# Shaping a minibinder against a phosphohistidine phosphatase

This site asks a binder to satisfy several kinds of chemistry at once. A β-strand offers backbone hydrogen bonds, while hydrophobic side chains around it sit among arginines and glutamates that are costly to take out of water. The target is a phosphohistidine phosphatase from unclassified Gammaproteobacteria, possibly a single domain of it, and the binder is an 83-residue miniprotein. All structures and outcomes here are computed, and none comes from an experiment.

Target sequence: MCKDERDLIIVRHAQAEPIAYSGLDFDRTLTGLGEEHAILMARRVMSYDLKIDRFLCSPAIRTKMTALAFSREIGFQENEILYLDELYEGTFQDYLNVLSTLAKNATIIIGHNPAVQDLGNWLCGRHFQDFPPSGMMHLRSSLNQIGNISESDGILLRFEYPEIFKS

Starting binder: DEELAEKIAEYVLDQVGNFLENDLFGVYQFEDDDQLYELEVSKKGDKLVVKATAVDDPEDFIMFEFDKDGNVVLLDPDGEPIQ

This is the structural model for those sequences.
Amino acid sequence: MCKDERDLIIVRHAQAEPIAYSGLDFDRTLTGLGEEHAILMARRVMSYDLKIDRFLCSPAIRTKMTALAFSREIGFQENEILYLDELYEGTFQDYLNVLSTLAKNATIIIGHNPAVQDLGNWLCGRHFQDFPPSGMMHLRSSLNQIGNISESDGILLRFEYPEIFKS
Amino acid sequence: DEELAEKIAEYVLDQVGNFLENDLFGVYQFEDDDQLYELEVSKKGDKLVVKATAVDDPEDFIMFEFDKDGNVVLLDPDGEPIQ
Repeated sequence: MCKDERDLIIVRHAQAEPIAYSGLDFDRTLTGLGEEHAILMARRVMSYDLKIDRFLCSPAIRTKMTALAFSREIGFQENEILYLDELYEGTFQDYLNVLSTLAKNATIIIGHNPAVQDLGNWLCGRHFQDFPPSGMMHLRSSLNQIGNISESDGILLRFEYPEIFKS
Repeated sequence: DEELAEKIAEYVLDQVGNFLENDLFGVYQFEDDDQLYELEVSKKGDKLVVKATAVDDPEDFIMFEFDKDGNVVLLDPDGEPIQ
């Protein structure tokens, strides 16, 4: 791995229940399939051979549950995950601003559509029509900070996602 | 080009290991001899299906399927074996 390159992993939270017991969107939890998919995708990160040194996450319960599955599988300390309110209902510009300030050499950011889809497409210059739950886009930049790059500065290394309906 | 398809199949099997067991879909970048390809990889039964498109020419693509042993069969644009 080249030390002058920076990696960004953009994750949409795993499949969530349509309604929380509280009635609040913030409190929606993952489905059982969502929990399975979060573990699957976390194990995919292990195969990327990266040392993750920044973990950014929306504070919603579904994104927290996704992040905890990731941190457990990859061995990232749970108390080092940064939860940022602006990622919950933010635009892709809010996500860019967070990355410009907080991204490191290998950053995971877990959030919500449409912001994560818009962010990924903007950074890699693509127009993917869908960014499914547990979808995970891995971008690499050879220059500087991912969050300070122009449109299309990220090289898309892979975009992986599980099948939403098993069988 | 069967040689290209075989290189891509080997790359995909190395990258994802258990595609067939995990029902993953993916988009990847693959470089061969200074040509960059975008790979769209999916599962069809017990085989993997790939559409490999030259990044600089969207009409320059191949489609093929392969099994866990790397046996490659080229496909036409409708997904049918070319033979």

At the start, the binder's first strand pairs with target F159 and Y161, and its first helix lies against target L40 and R44. Each variant is compared with the working design, the best one so far.

## F25G

Binder F25, in the first strand, shares a backbone hydrogen bond with target Y161 and rests its ring against Y161 and E163. With glycine here, the predicted grip tightens greatly. The backbone bond survives, and binder D23 no longer sits close to the like-charged target E163. Removing the ring may let the strands settle together more comfortably. F25G is carried forward.

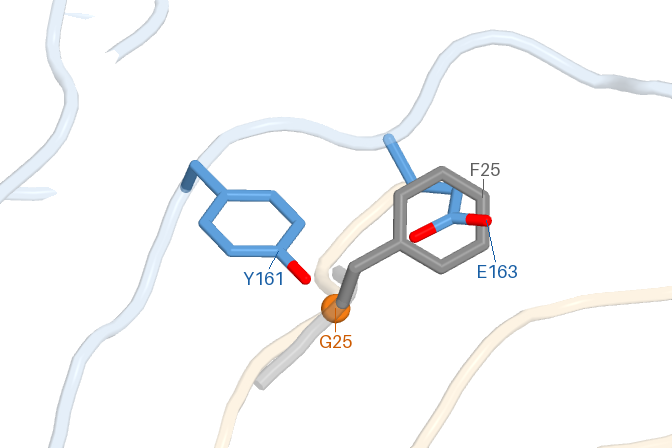
F25G beside target Y161 and E163, with the old side chain gray, the new residue orange and the target's residues blue. The close-ups each come from a single predicted structure, whose polar contacts are dashed; a bond that most other predictions lack is treated as absent in the text.

## D23N/E38D/S42T

Binder D23, in a loop, bonds backbone to backbone with target E163. In the binder's second strand, E38 forms a salt bridge with target R126, and S42 grazes target E163. Once these changes are made, the binder is expected to grip far more loosely than the working design. All those contacts persist, and the backbone of binder G25 gains a hydrogen bond to target E163, so the contacts do not explain the loss.

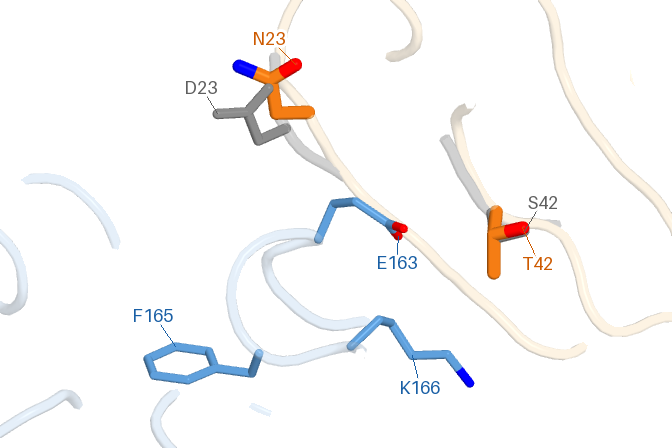
D23N and S42T with target E163, F165 and K166.

## Y28F

Binder Y28, in the first strand, lies against target R158 and E160 and hydrogen-bonds to E160. Y28F is predicted to strongly disfavor complex formation. No reliable bound arrangement emerges. Since phenylalanine lacks only the hydroxyl, that group's bond to E160 is probably an important anchor.

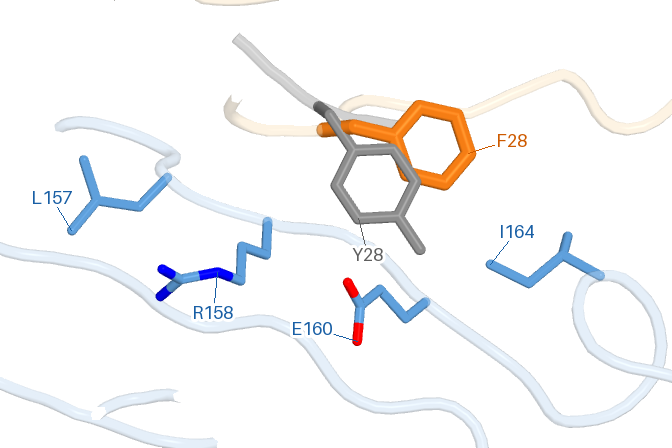
Y28F with target L157, R158, E160 and I164.

## D23V

Valine replaces the binder's loop aspartate, whose backbone bonds to that of target E163. The variant is a weaker predicted binder than the working design. V23 only brushes E163 and the hydrogen bond is gone, perhaps because a β-branched residue prefers a different loop shape.

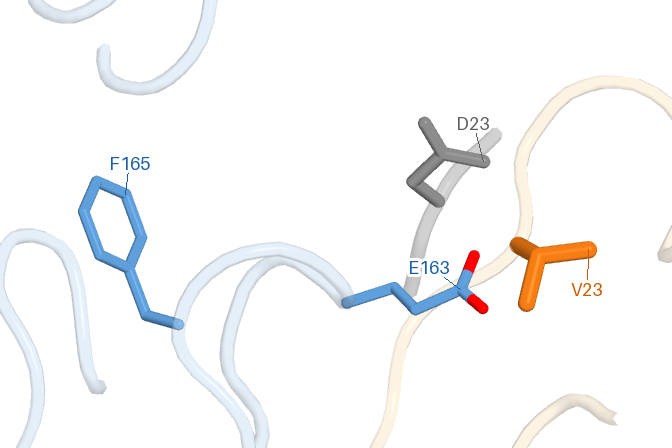
D23V with target E163 and F165.

## D23E/E38R/K43R

Binder D23 holds the backbone of target E163, binder E38 pairs with target R126, and binder K43, in the second strand, just reaches E163. For this combination, the model expects binding to fall sharply. The binder cannot be placed with confidence. An arginine facing R126 would turn attraction into repulsion, though the other changes may share the blame.

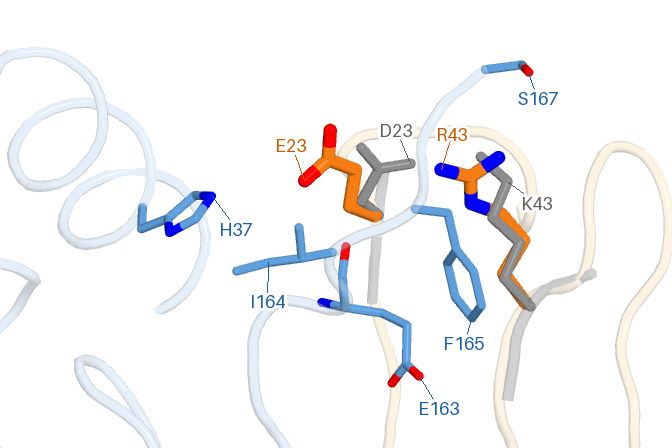
D23E and K43R with target H37, E163, I164, F165 and S167.

## V27I

Binder V27, in the first strand, touches target F128 and pairs its backbone with target F159. With isoleucine, the modelled grip tightens. I27 keeps both contacts and also nestles against F159, so the extra methyl group probably fills hydrophobic space beside the two rings. V27I joins the working design.

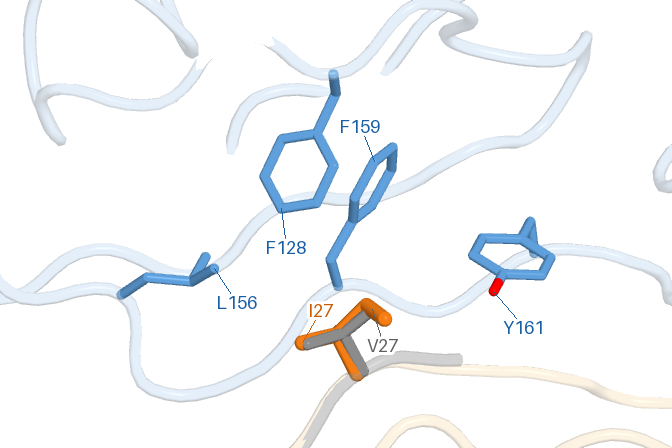
V27I with target F128, L156, F159 and Y161.

## Y11E/Q29P/F64L

Binder Q29, in the first strand, hydrogen-bonds to the backbone of target L156 and leans on target L157. Binder Y11 (first helix) and F64 (fourth strand) have no lasting contact with the target. Together, the changes are predicted to favor complex formation.

P29 retains the L157 contact without the hydrogen bond, binder Q15 loses its backbone bond to target R44, and E11 and L64 remain unengaged. The contacts therefore do not explain the gain. Proline might usefully stiffen the backbone, but no change is isolated here. All three are carried forward.

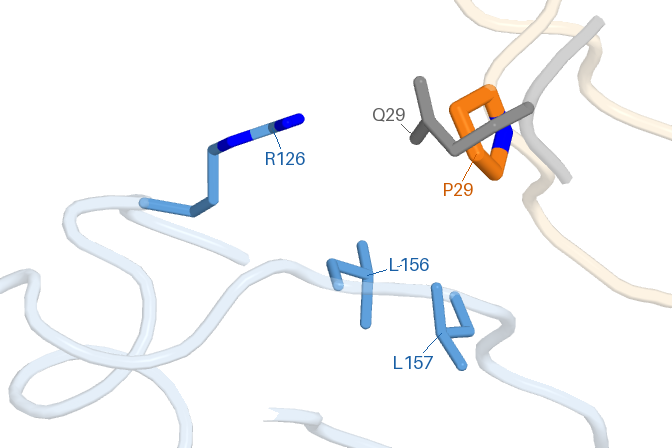
Q29P with target R126, L156 and L157.

## D23N

Binder D23, the backbone partner of target E163, now becomes asparagine with nothing else altered. Once this change is made, the binder is expected to hold the target much more loosely. No dependable complex is found. Asparagine has nearly the same shape and can make the same backbone bond, so the carboxylate may matter indirectly, perhaps by organizing the loop.

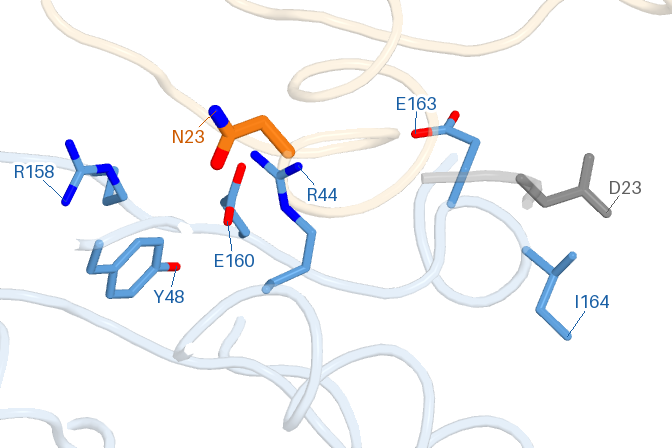
D23N laid onto the earlier design's pose, with target R44, Y48, R158, E160, E163 and I164.

## G70K

Binder G70, in the fifth strand, makes no consistent contact with the target. The lysine variant is about the same as the working design in predicted binding. K70 also finds no partner, presumably because it is too far from the interface. The change is not kept.

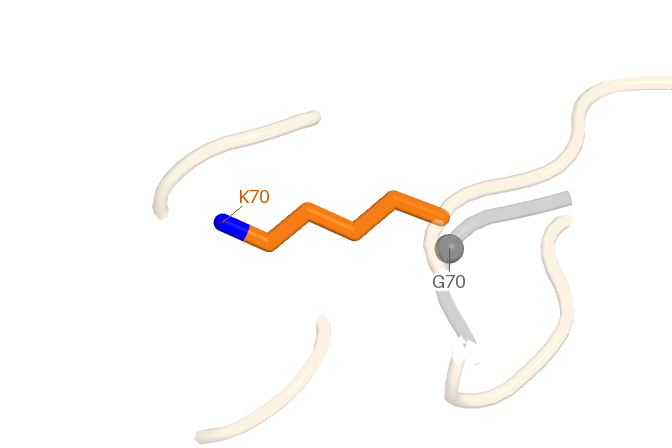
G70K, with no target residue near enough to draw.

## N18Q/L24N/P29R

Binder N18, in the first helix, grazes target R44. In the binder's first strand, L24 sits against target M41 and R44, and P29 against target L157. The model expects binding to fall steeply with these changes. It finds no convincing placement. A polar amide in place of leucine is a plausible cause, but its effect cannot be separated from the others.

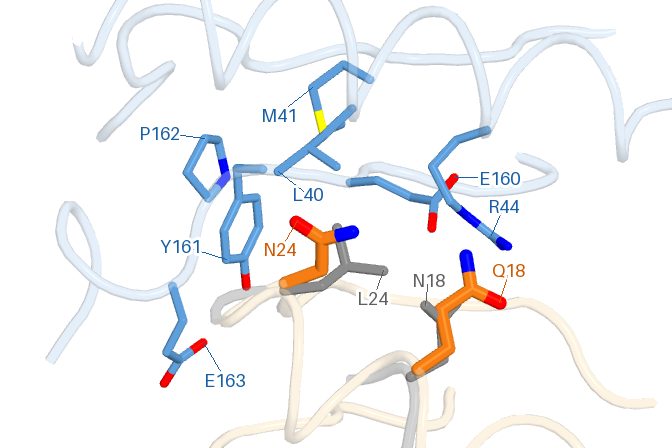
L24N and N18Q with target L40, M41, R44 and E160 through E163.

## L24G/Y28P/S42A

Binder L24 contacts target M41 and R44, binder Y28 engages target R158 and E160, and binder S42 skims target E163. The predicted grip of this variant loosens drastically. Its bound position is uncertain. Glycine removes a hydrophobic side chain, while proline removes the tyrosine's ring and hydroxyl and may distort the strand. Judging from Y28F, losing the tyrosine could be enough.

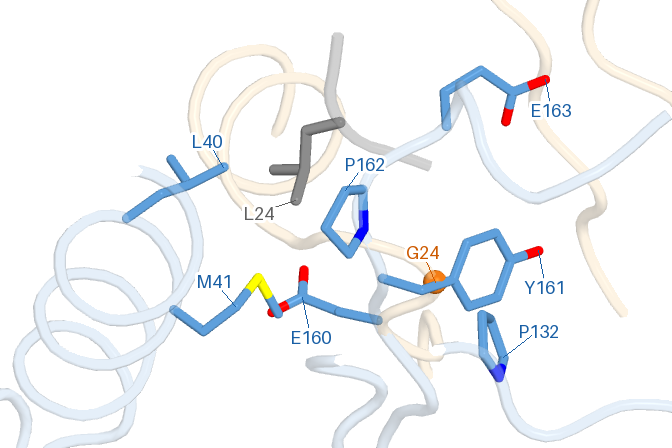
L24G laid onto the earlier design's pose, with target L40, M41, P132 and E160 through E163.

## Q15E/G25F/V55F

Binder Q15, in the first helix, lightly touches target R44, binder G25 pairs with the backbone of target Y161, and binder V55, in a loop, has no regular partner. Once these changes are made, the binder is predicted to grip far more loosely.

E15 still only grazes R44, and F55 just reaches target R126. F25 keeps the backbone bond and again covers target Y161 and E163, while binder K43 loses its contact with E163. Given the F25G result, the restored ring is the likeliest culprit, although it is not isolated here.

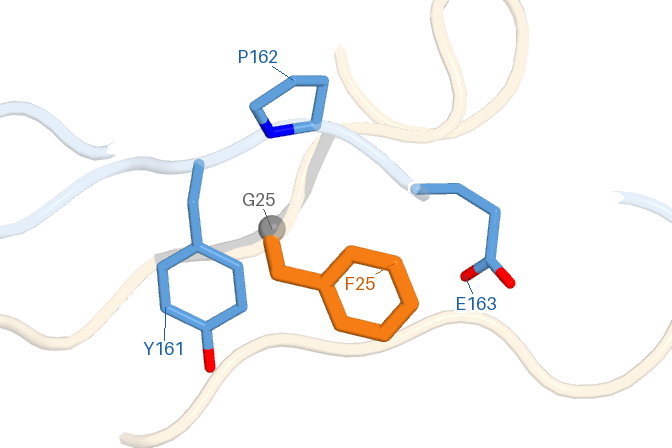
G25F with target Y161, P162 and E163.

## E38D

This change shortens binder E38, the salt-bridge partner of target R126, by one methylene. It is predicted to weigh heavily against complex formation. No trustworthy bound structure results. Aspartate did reach R126 in D23N/E38D/S42T, which also fared badly, so glutamate may offer better geometry for the bridge.

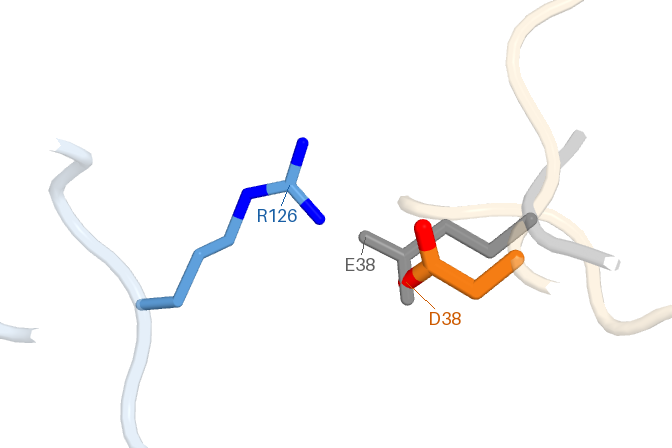
E38D laid onto the earlier design's pose, with target R126.

## N18E

Binder N18 makes only glancing contact with target R44. For N18E, the model expects binding to rise. E18 forms a salt bridge with R44, binder F19 now lies against that arginine, and binder L24 trades target M41 for L40. The charge pair probably steadies R44 and seats the binder's helix more firmly. N18E is carried forward.

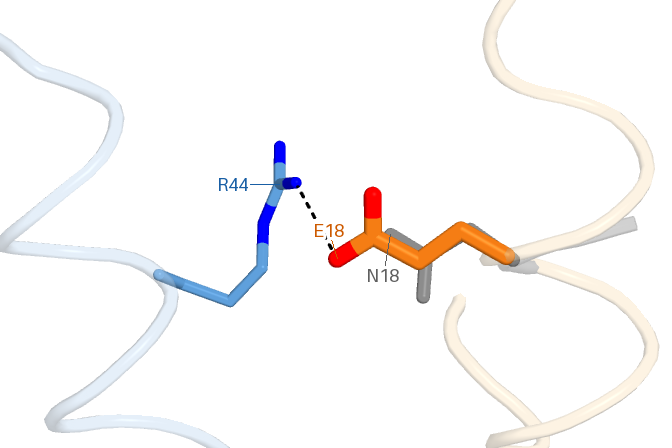
N18E with target R44.

## Q35T

Binder Q35, in the second strand, has no persistent contact with the target. Q35T is predicted to leave complex formation essentially unaffected. T35 likewise stays off the interface, which probably explains the result. The working design keeps Q35.

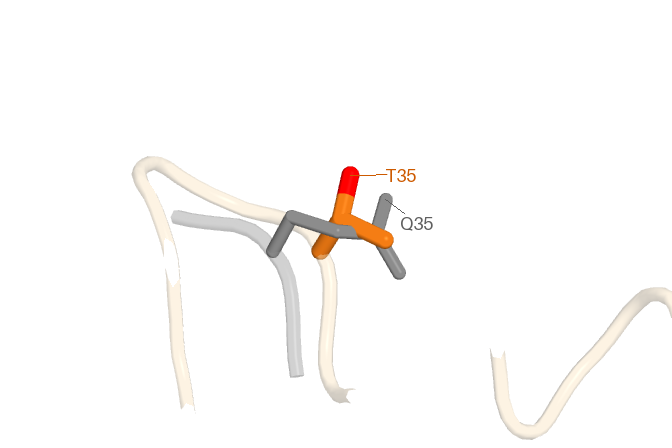
Q35T, with no target residue near enough to draw.

## Y11E/N18E/F25G/V27I/Q29P/F64L

The best design overall carries these six changes. It is predicted to bind far better than the starting binder, and its interface is modelled with confidence.

Final binder: DEELAEKIAEEVLDQVGEFLENDLGGIYPFEDDDQLYELEVSKKGDKLVVKATAVDDPEDFIMLEFDKDGNVVLLDPDGEPIQ

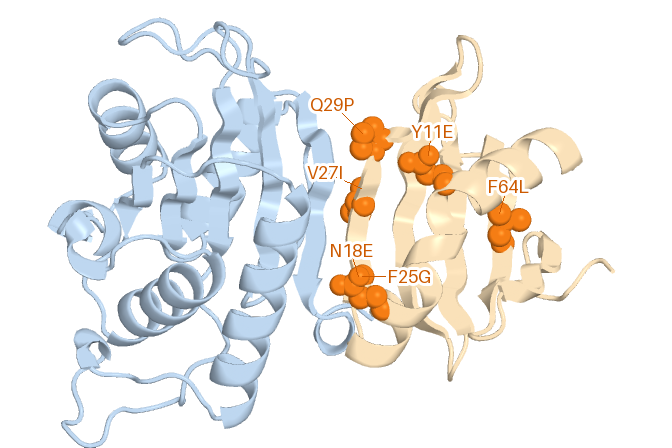
The whole final complex, with the target pale blue, the binder pale orange and side chains that differ from the start as orange spheres.

## What this target wants from a binder

The predictions favor backbone pairing from binder positions 23, 25 and 27 to target E163, Y161 and F159, respectively. Among the residues tried, that means aspartate at 23, glycine at 25 and isoleucine at 27, where the larger hydrophobic side chain meets target F128 and F159. Binder Y28 supplies a hydroxyl to target E160, and glutamates at binder 18 and 38 pair with target R44 and R126. Binder L24 and P29 add nonpolar contact with target L40 and L157, though neither position is tested alone.

The predictions argue against a bulky ring at binder 25, a missing hydroxyl at 28, a shorter acid at 38, and replacing D23, even with asparagine. The single changes away from the interface, at binder 35 and 70, bring no predicted gain.